Scientist: The target is arsenate reductase from Gammaproteobacteria: METMRVLFLCTGNACRSQMAEGWARELAGDIIKIKSAGIEAHGQNTHAINVMNEVGIDISQQESIRINAEMLEWTDLLVTLCDNAEEQCPVISPHTMKLHLPLADPAKFRGTEEEVLAEFQEAREKVRQRVEYVIEQITASVKK

The starting nanobody, numbered sequentially along its chain, is: EVQLVESGGGLVQAGGSLRLSCVASGITSGLLMMAWYRQPPGNERDWVATIFGDFTNYADSVKGRFTVSRDNAKNTLYLQMNSLEPEDTATYYCWDRIRDIWGQGTLVTVSS

Backbone model:
Amino acid sequence: METMRVLFLCTGNACRSQMAEGWARELAGDIIKIKSAGIEAHGQNTHAINVMNEVGIDISQQESIRINAEMLEWTDLLVTLCDNAEEQCPVISPHTMKLHLPLADPAKFRGTEEEVLAEFQEAREKVRQRVEYVIEQITASVKK
Amino acid sequence: EVQLVESGGGLVQAGGSLRLSCVASGITSGLLMMAWYRQPPGNERDWVATIFGDFTNYADSVKGRFTVSRDNAKNTLYLQMNSLEPEDTATYYCWDRIRDIWGQGTLVTVSS
Repeated sequence: METMRVLFLCTGNACRSQMAEGWARELAGDIIKIKSAGIEAHGQNTHAINVMNEVGIDISQQESIRINAEMLEWTDLLVTLCDNAEEQCPVISPHTMKLHLPLADPAKFRGTEEEVLAEFQEAREKVRQRVEYVIEQITASVKK
Repeated sequence: EVQLVESGGGLVQAGGSLRLSCVASGITSGLLMMAWYRQPPGNERDWVATIFGDFTNYADSVKGRFTVSRDNAKNTLYLQMNSLEPEDTATYYCWDRIRDIWGQGTLVTVSS
């Protein structure tokens, strides 16, 4: 079975794209191939790992990777999760589809420990919604 | 065995319209990401348009004049070509990007 290859891209590959990879594996890992990357590689954010664990998804084994030409060549569908990733993404082939689904970086939020946790929990759900949207586009294309 | 068969090509005067079809056979899981390419006489194959779900992308040279669409029930991809120009003369191919399968092509000739 031919499988669409999806790459989630954000600035650091620490929070948003890591959570997106986790959600995508949970919700559609049987029908798509998934990678995540950043414009830079910042390592995984502990809050992102923790909030994903709260919903039963272990992302701790995922790698934080800087995007490269080999990954772009691999990609059928590139999903950017922030404006910086959209602006700084290397040139892709014209037949590779790009979707821009931005959300705020939860790691930039400042507040109490409880407020930071809530910010990451909210980001987790916003990432889920974006991943669900991508999956809907893929499944609508194959069903009928 | 997945096969793509284009049809609908022919001779048309400048300013006219044509609709190309690409019928996929031998598939069990619909069409995911499909593209149209064209090869002008004596030239390389050029990308024309890509479709994935509700999303489409077009080469600048055809934007506003060509429309790609699909009928998932019939496993058929379409290219509606309006306001045709002699420079649009080419053999048009459909391509299944995911399976890396090409059709045989259909010739479009736009006369001045």

Colleague: All structures and outcomes here come from computed predictions, not from measurements.

Scientist: Would ordering F52→Y give me a better binder than I have now?

Colleague: No, a far worse one is predicted. F52, in CDR2, sits against target M4, L77, M97, Q137 and I138, while the tyrosine candidate has no reliable pose. That mostly hydrophobic patch probably accommodates an added hydroxyl poorly. The starting design remains our reference.

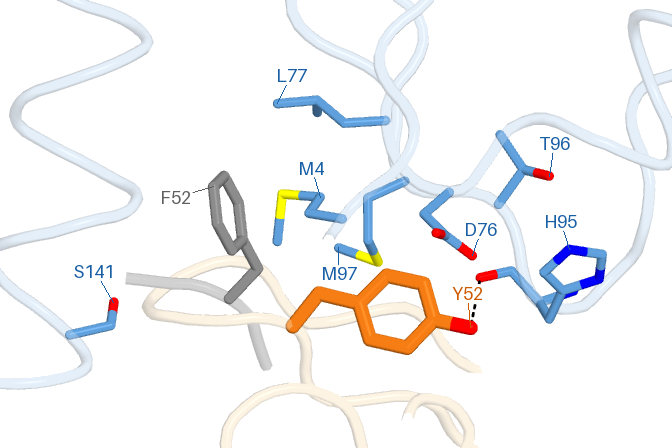
F52→Y, with the old side chain gray, the new one orange, and target residues including M4, L77 and M97 blue. Here and below, any dashes link polar atoms that lie close in one sampled model; the description keeps to bonds found in a majority of the models.

Scientist: Would L31→H + T50→W disrupt binding to the target?

Colleague: Yes, predicted binding weakens. L31 in CDR1 only grazes target S141, and T50 in CDR2 rests on target M97. Tryptophan may be too bulky there, but the candidate cannot be placed with confidence, and either mutation could be responsible.

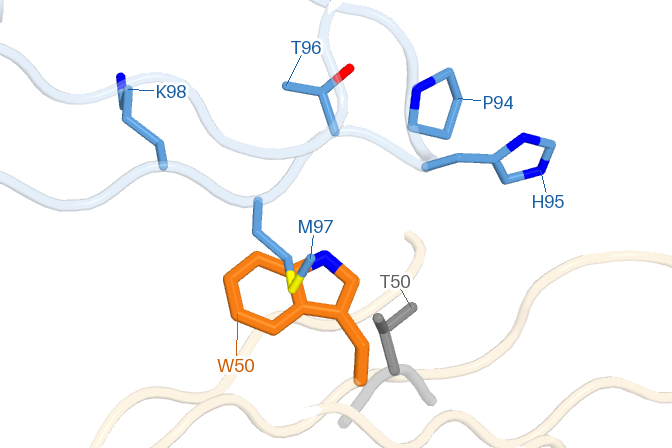
T50→W beside target residues P94 through K98.

Scientist: Does the L31→G + R97→L variant lose affinity for the target?

Colleague: Yes, a large loss is predicted. R97 in CDR3 forms a salt bridge with target D76 and hydrogen bonds to H95, T96 and the T75 backbone. Leucine's side chain can make none of these, and glycine may loosen CDR1. There is no dependable pose to check either idea against.

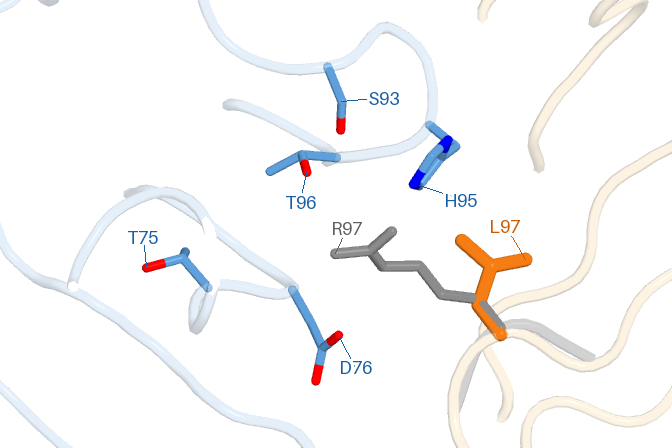
R97→L laid onto the reference pose, with target T75, D76, H95 and T96.

Scientist: Would T50→I + F52→S give me a better binder?

Colleague: No, a worse one is expected. Both original CDR2 residues touch target M97, and the new contacts are uncertain. Serine would leave much of the phenylalanine's space empty, a plausible cost, though the isoleucine may contribute too.

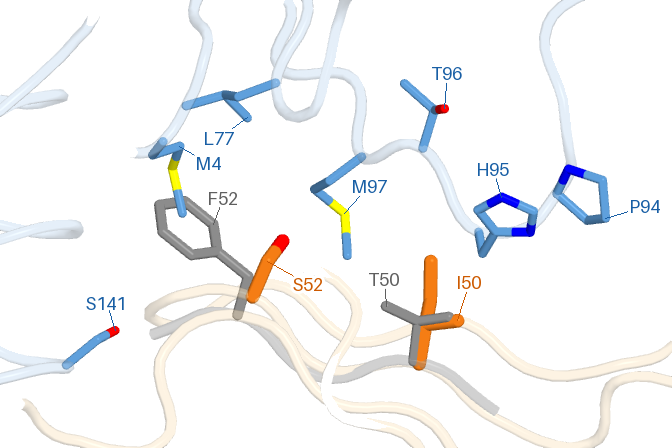
T50→I + F52→S laid onto the reference pose, with target M4, L77 and M97.

Scientist: Would S29→D disrupt binding?

Colleague: No, modelled binding looks undisturbed. This CDR1 serine brushes target V142, and aspartate brushes both M1 and V142. Elsewhere, binder R99 loses its salt bridge to target E2 with no evident net cost. The reference keeps serine.

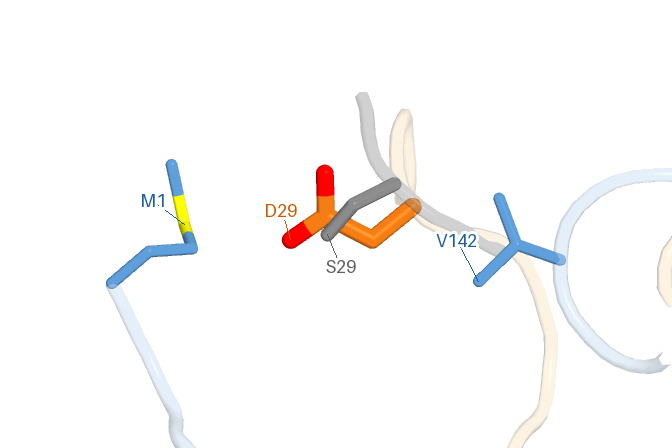
S29→D with target M1 and V142.

Scientist: Does the N57→Q variant lose affinity?

Colleague: No, it gains a great deal of predicted affinity. Asparagine at this CDR2 position scarcely reaches target P94 and M97. Glutamine hydrogen bonds to the backbone of target P94, T96 and K98 and lies against M97, while binder W47 gains contact with target H95. One extra methylene apparently brings the amide within reach of the backbone. This candidate becomes the reference.

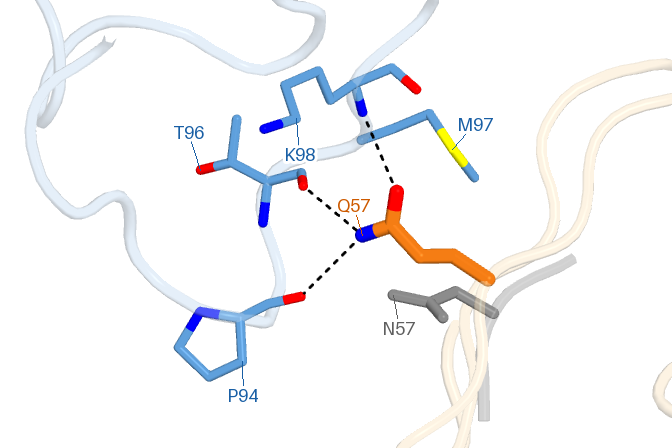
N57→Q with target P94, T96, M97 and K98.

Scientist: Would ordering G53→Y + F55→Y improve on what I have now?

Colleague: No, it is predicted to bind far worse. In CDR2, G53's backbone hydrogen bond to target S141 gives way to tyrosine contacts with Q137 and A140. Y55 keeps target M97, L99 and Y133 and adds a hydrogen bond to Y133, but leaves Q137. Binder D54 also loses its backbone bond to Q137. The added bulk may displace the loop, though neither mutation is isolated.

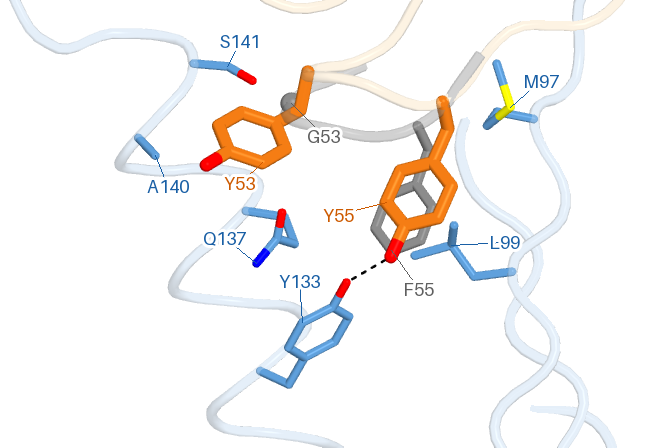
G53→Y + F55→Y with target Y133, Q137, A140 and S141.

Scientist: Would L32→I + D54→E disrupt binding?

Colleague: No, it enhances predicted binding. In CDR1, L32 touches target V142, whereas isoleucine also reaches hydrophobic M4 and I138. In CDR2, the longer glutamate keeps the backbone bond to target Q137, leans on that residue and hydrogen bonds to Y133. Either could explain the gain, and both enter the reference.

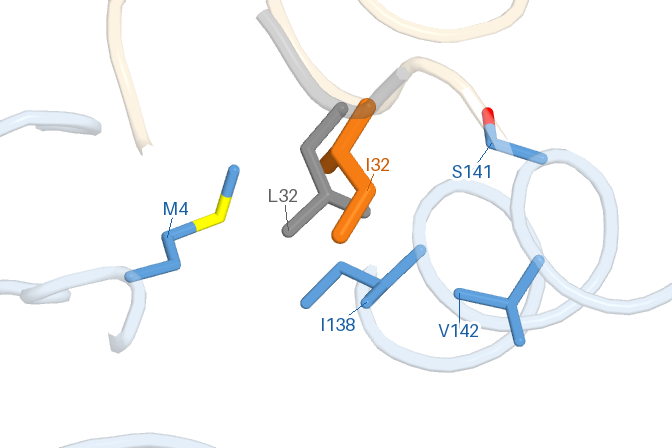
L32→I with target M4, I138, S141 and V142.

Scientist: Does the D100→G variant lose affinity?

Colleague: No, computed affinity is preserved. Neither residue at this CDR3 position makes a lasting target contact, which probably explains the tolerance. Binder R97 picks up a hydrogen bond to the target H95 backbone without clear benefit, so the reference stands.

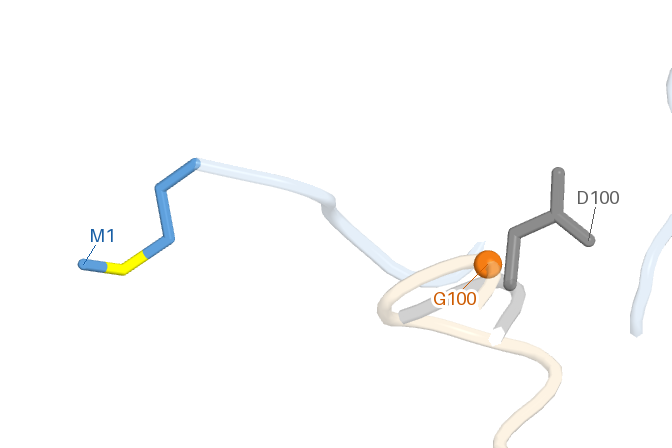
D100→G with target M1.

Scientist: Would Q57→K + I98→L be a better binder to order?

Colleague: No, the prediction is much worse. Lysine keeps the bonds to the target P94 and T96 backbone but loses K98 and M97, perhaps because it only donates hydrogen bonds, whereas glutamine also accepts them. In CDR3, I98 touches target E2, T3, M4 and D76; leucine keeps M4 and forms a backbone bond with E2. Binder E54 also lets go of target Q137. The blame cannot be divided between the mutations.

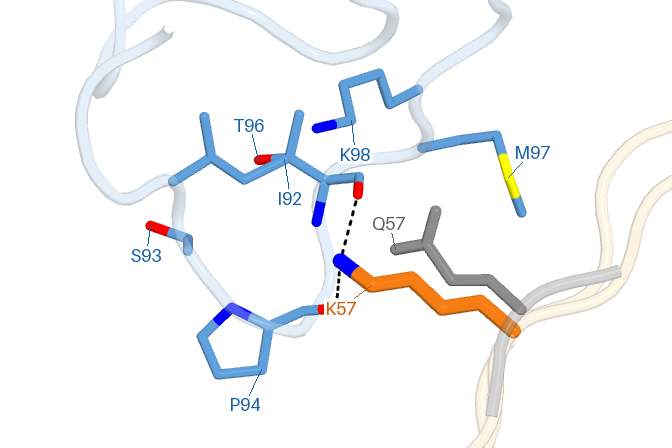
Q57→K with target P94, T96, M97 and K98.

Scientist: Would S29→D + R97→M disrupt binding?

Colleague: No, binding is predicted to improve. D29 now settles against target M1. The new methionine gives up arginine's hydrogen bonds and its salt bridge to target D76, lying on H95 instead, and binder T50 gains a bond to the H95 backbone. That salt bridge therefore seems dispensable. S29→D alone is neutral in the starting design, which points to the methionine or the combination. Both join the reference.

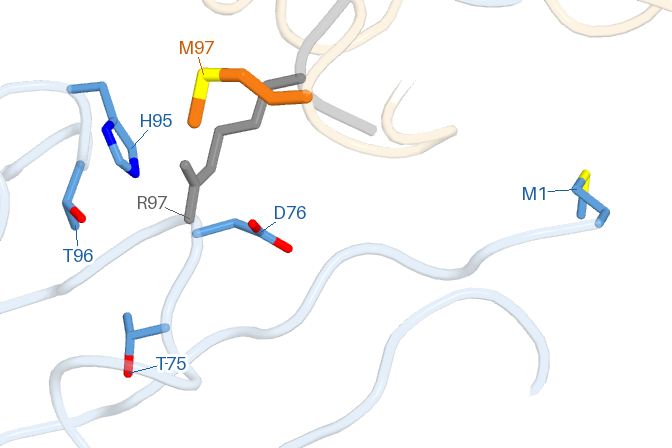
Binder R97→M with target T75, D76, H95 and T96.

Scientist: Does the F52→T + R99→K variant lose affinity?

Colleague: Yes, predicted affinity falls sharply, and no convincing pose emerges. R99 in CDR3 now only skims target E2, and lysine retains its charge. Removing the F52 ring from target M4, L77, M97 and I138 seems the likelier cause, although the mutations come together.

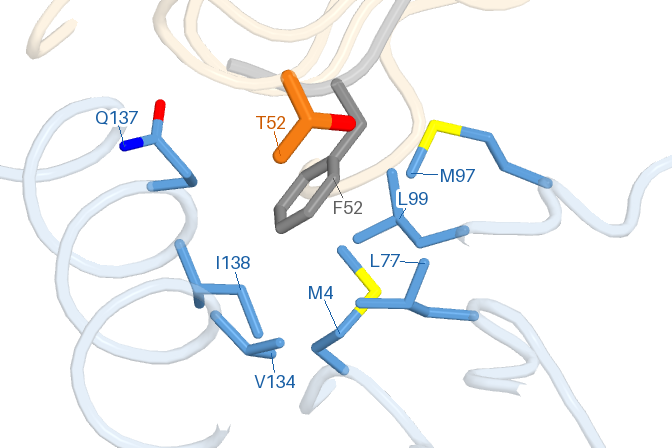
F52→T with target M4, L77, M97 and I138.

Scientist: Would ordering D29→E + I51→F give me a better binder?

Colleague: No, an equivalent one is expected. Glutamate leaves target M1 and just grazes V142, while CDR2 position 51 hardly meets target M97 with either side chain. Some other contacts go, including binder Q57's bond to target P94, so the contacts don't fully explain the tie. Neither mutation is kept.

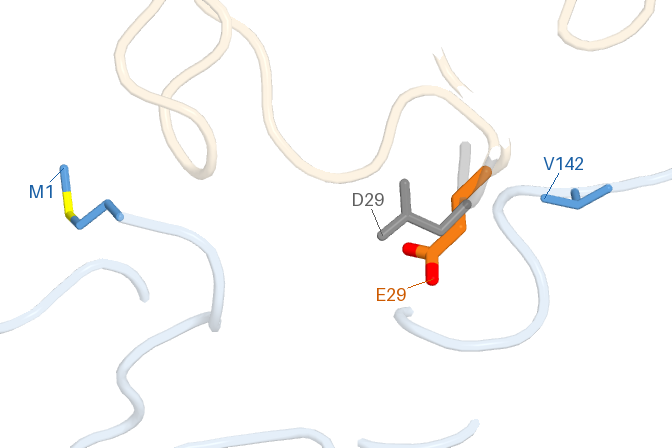
D29→E with target M1 and V142.

Scientist: Would F52→K disrupt binding?

Colleague: Yes, modelled binding is severely disrupted, with no trustworthy pose. Lysine would replace a flat, nonpolar ring with a flexible, charged chain among target M4, L77, M97 and I138. Burying that charge is probably costly.

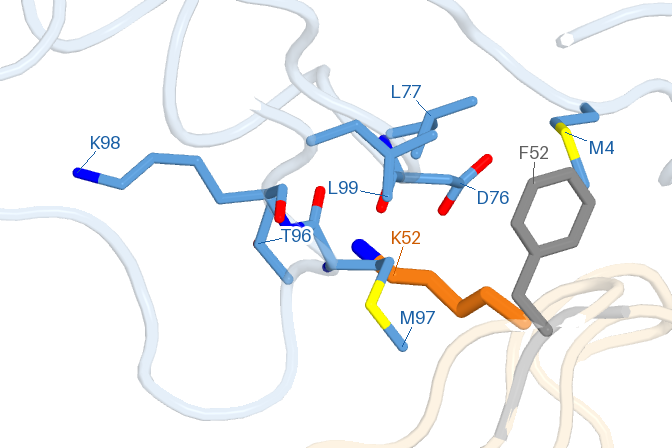
F52→K laid onto the reference pose, with target M4, L77 and M97.

Scientist: Does the Q57→M variant lose affinity?

Colleague: Yes, much of the predicted affinity is lost. Methionine still touches target M97, but the hydrogen bonds to the P94, T96 and K98 backbone disappear. Since the side chains are similar in length, this suggests that the amide matters as well as the reach.

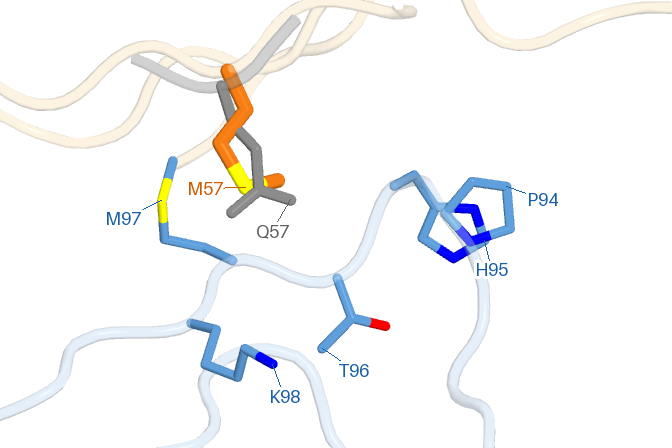
Q57→M with target residues P94 through K98.

Scientist: Would F55→I give me a better binder?

Colleague: No, it is predicted to be about equal. Isoleucine covers the same target residues, M97, L99, Y133 and Q137, so a ring seems unnecessary here. In the binder's framework, N72 gains a bond to the target A140 backbone, while Y37 loses hold of target H95. The reference is unchanged.

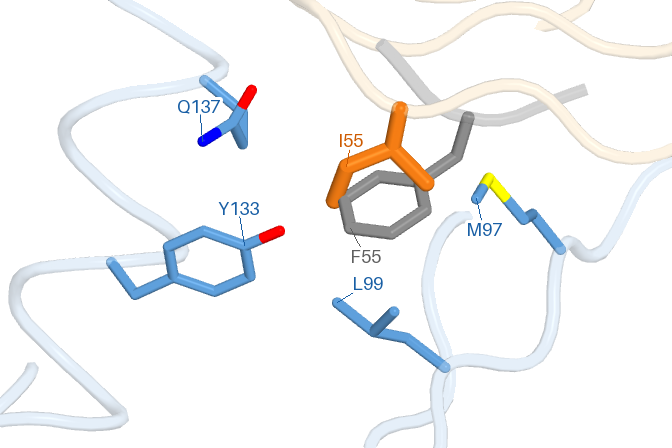
F55→I with target M97, L99, Y133 and Q137.

Scientist: Would M33→R + G53→T disrupt binding?

Colleague: Yes, predicted binding is far weaker, and the pose is uncertain. M33 in CDR1 nestles against target M4, D76 and M97, while G53 lightly touches Q137 and S141. Arginine may suit those methionines poorly despite the nearby aspartate, and branched threonine may strain the loop. Either could be at fault.

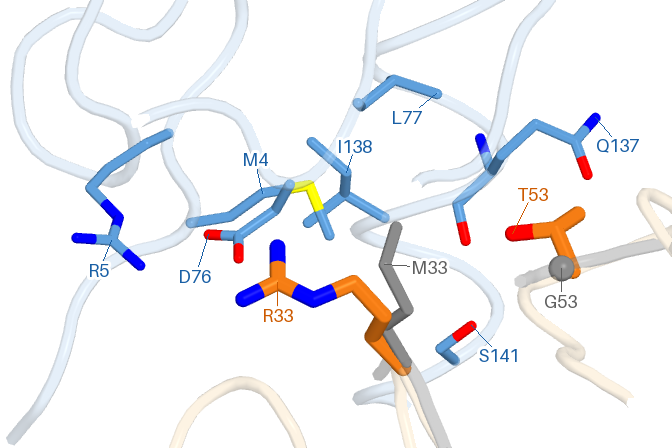
M33→R + G53→T laid onto the reference pose, with target M4, D76, Q137 and S141.

Scientist: Does the F55→N variant lose affinity?

Colleague: No, it gains predicted affinity. Asparagine stays against target M97 and L99 and trades the ring's contacts with Y133 and Q137 for a hydrogen bond to Y133. Binder F52 now reaches target L99, and E54 rests on Y133, although I32 loses target V142. The smaller polar side chain may let its neighbours settle closer. This becomes the reference.

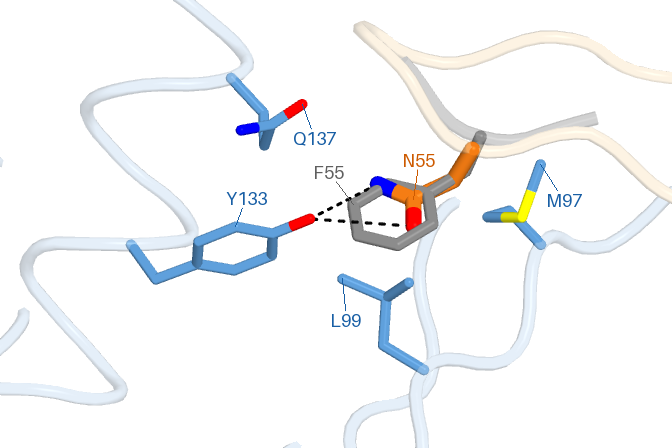
F55→N with target M97, L99, Y133 and Q137.

Scientist: Which design is best overall?

Colleague: That one, carrying S29→D + L32→I + D54→E + F55→N + N57→Q + R97→M. Its interface is confidently modelled, and it is predicted to bind far better than the start: EVQLVESGGGLVQAGGSLRLSCVASGITDGLIMMAWYRQPPGNERDWVATIFGENTQYADSVKGRFTVSRDNAKNTLYLQMNSLEPEDTATYYCWDMIRDIWGQGTLVTVSS

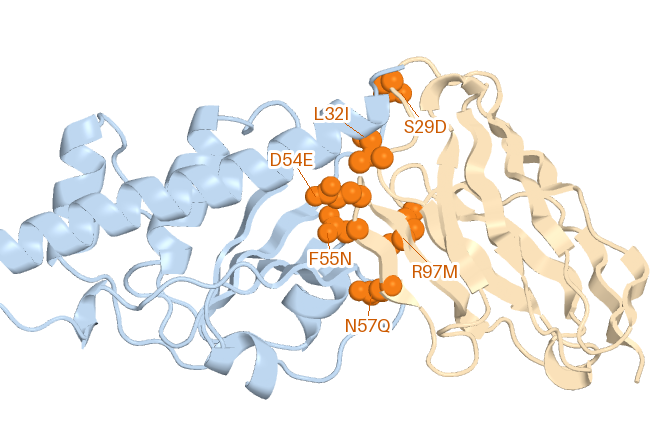
The whole final complex, with the target pale blue, the binder pale orange and side chains that differ from the start as orange spheres.

Scientist: What does this target want from a binder?

Colleague: The predictions favor an interface built around CDR2, with phenylalanine at 52 on the hydrophobic patch of target M4, L77, M97 and I138, and glutamine at 57 bonding to the target backbone at P94, T96 and K98. Asparagine at 55 and glutamate at 54 give target Y133 polar partners.

Around these, they favor nonpolar binder residues: I32 on target I138, M33 and I98 on target M4, and M97 on target H95. Support for these four, and for E54 and D29, comes from paired mutations. Binder positions 29, 51 and 100 look tolerant.

They argue against putting a polar or charged group at 52, or shortening or removing the amide side chain at 57. More tentatively, they discourage added bulk at 50 or 53 and a charge at 33.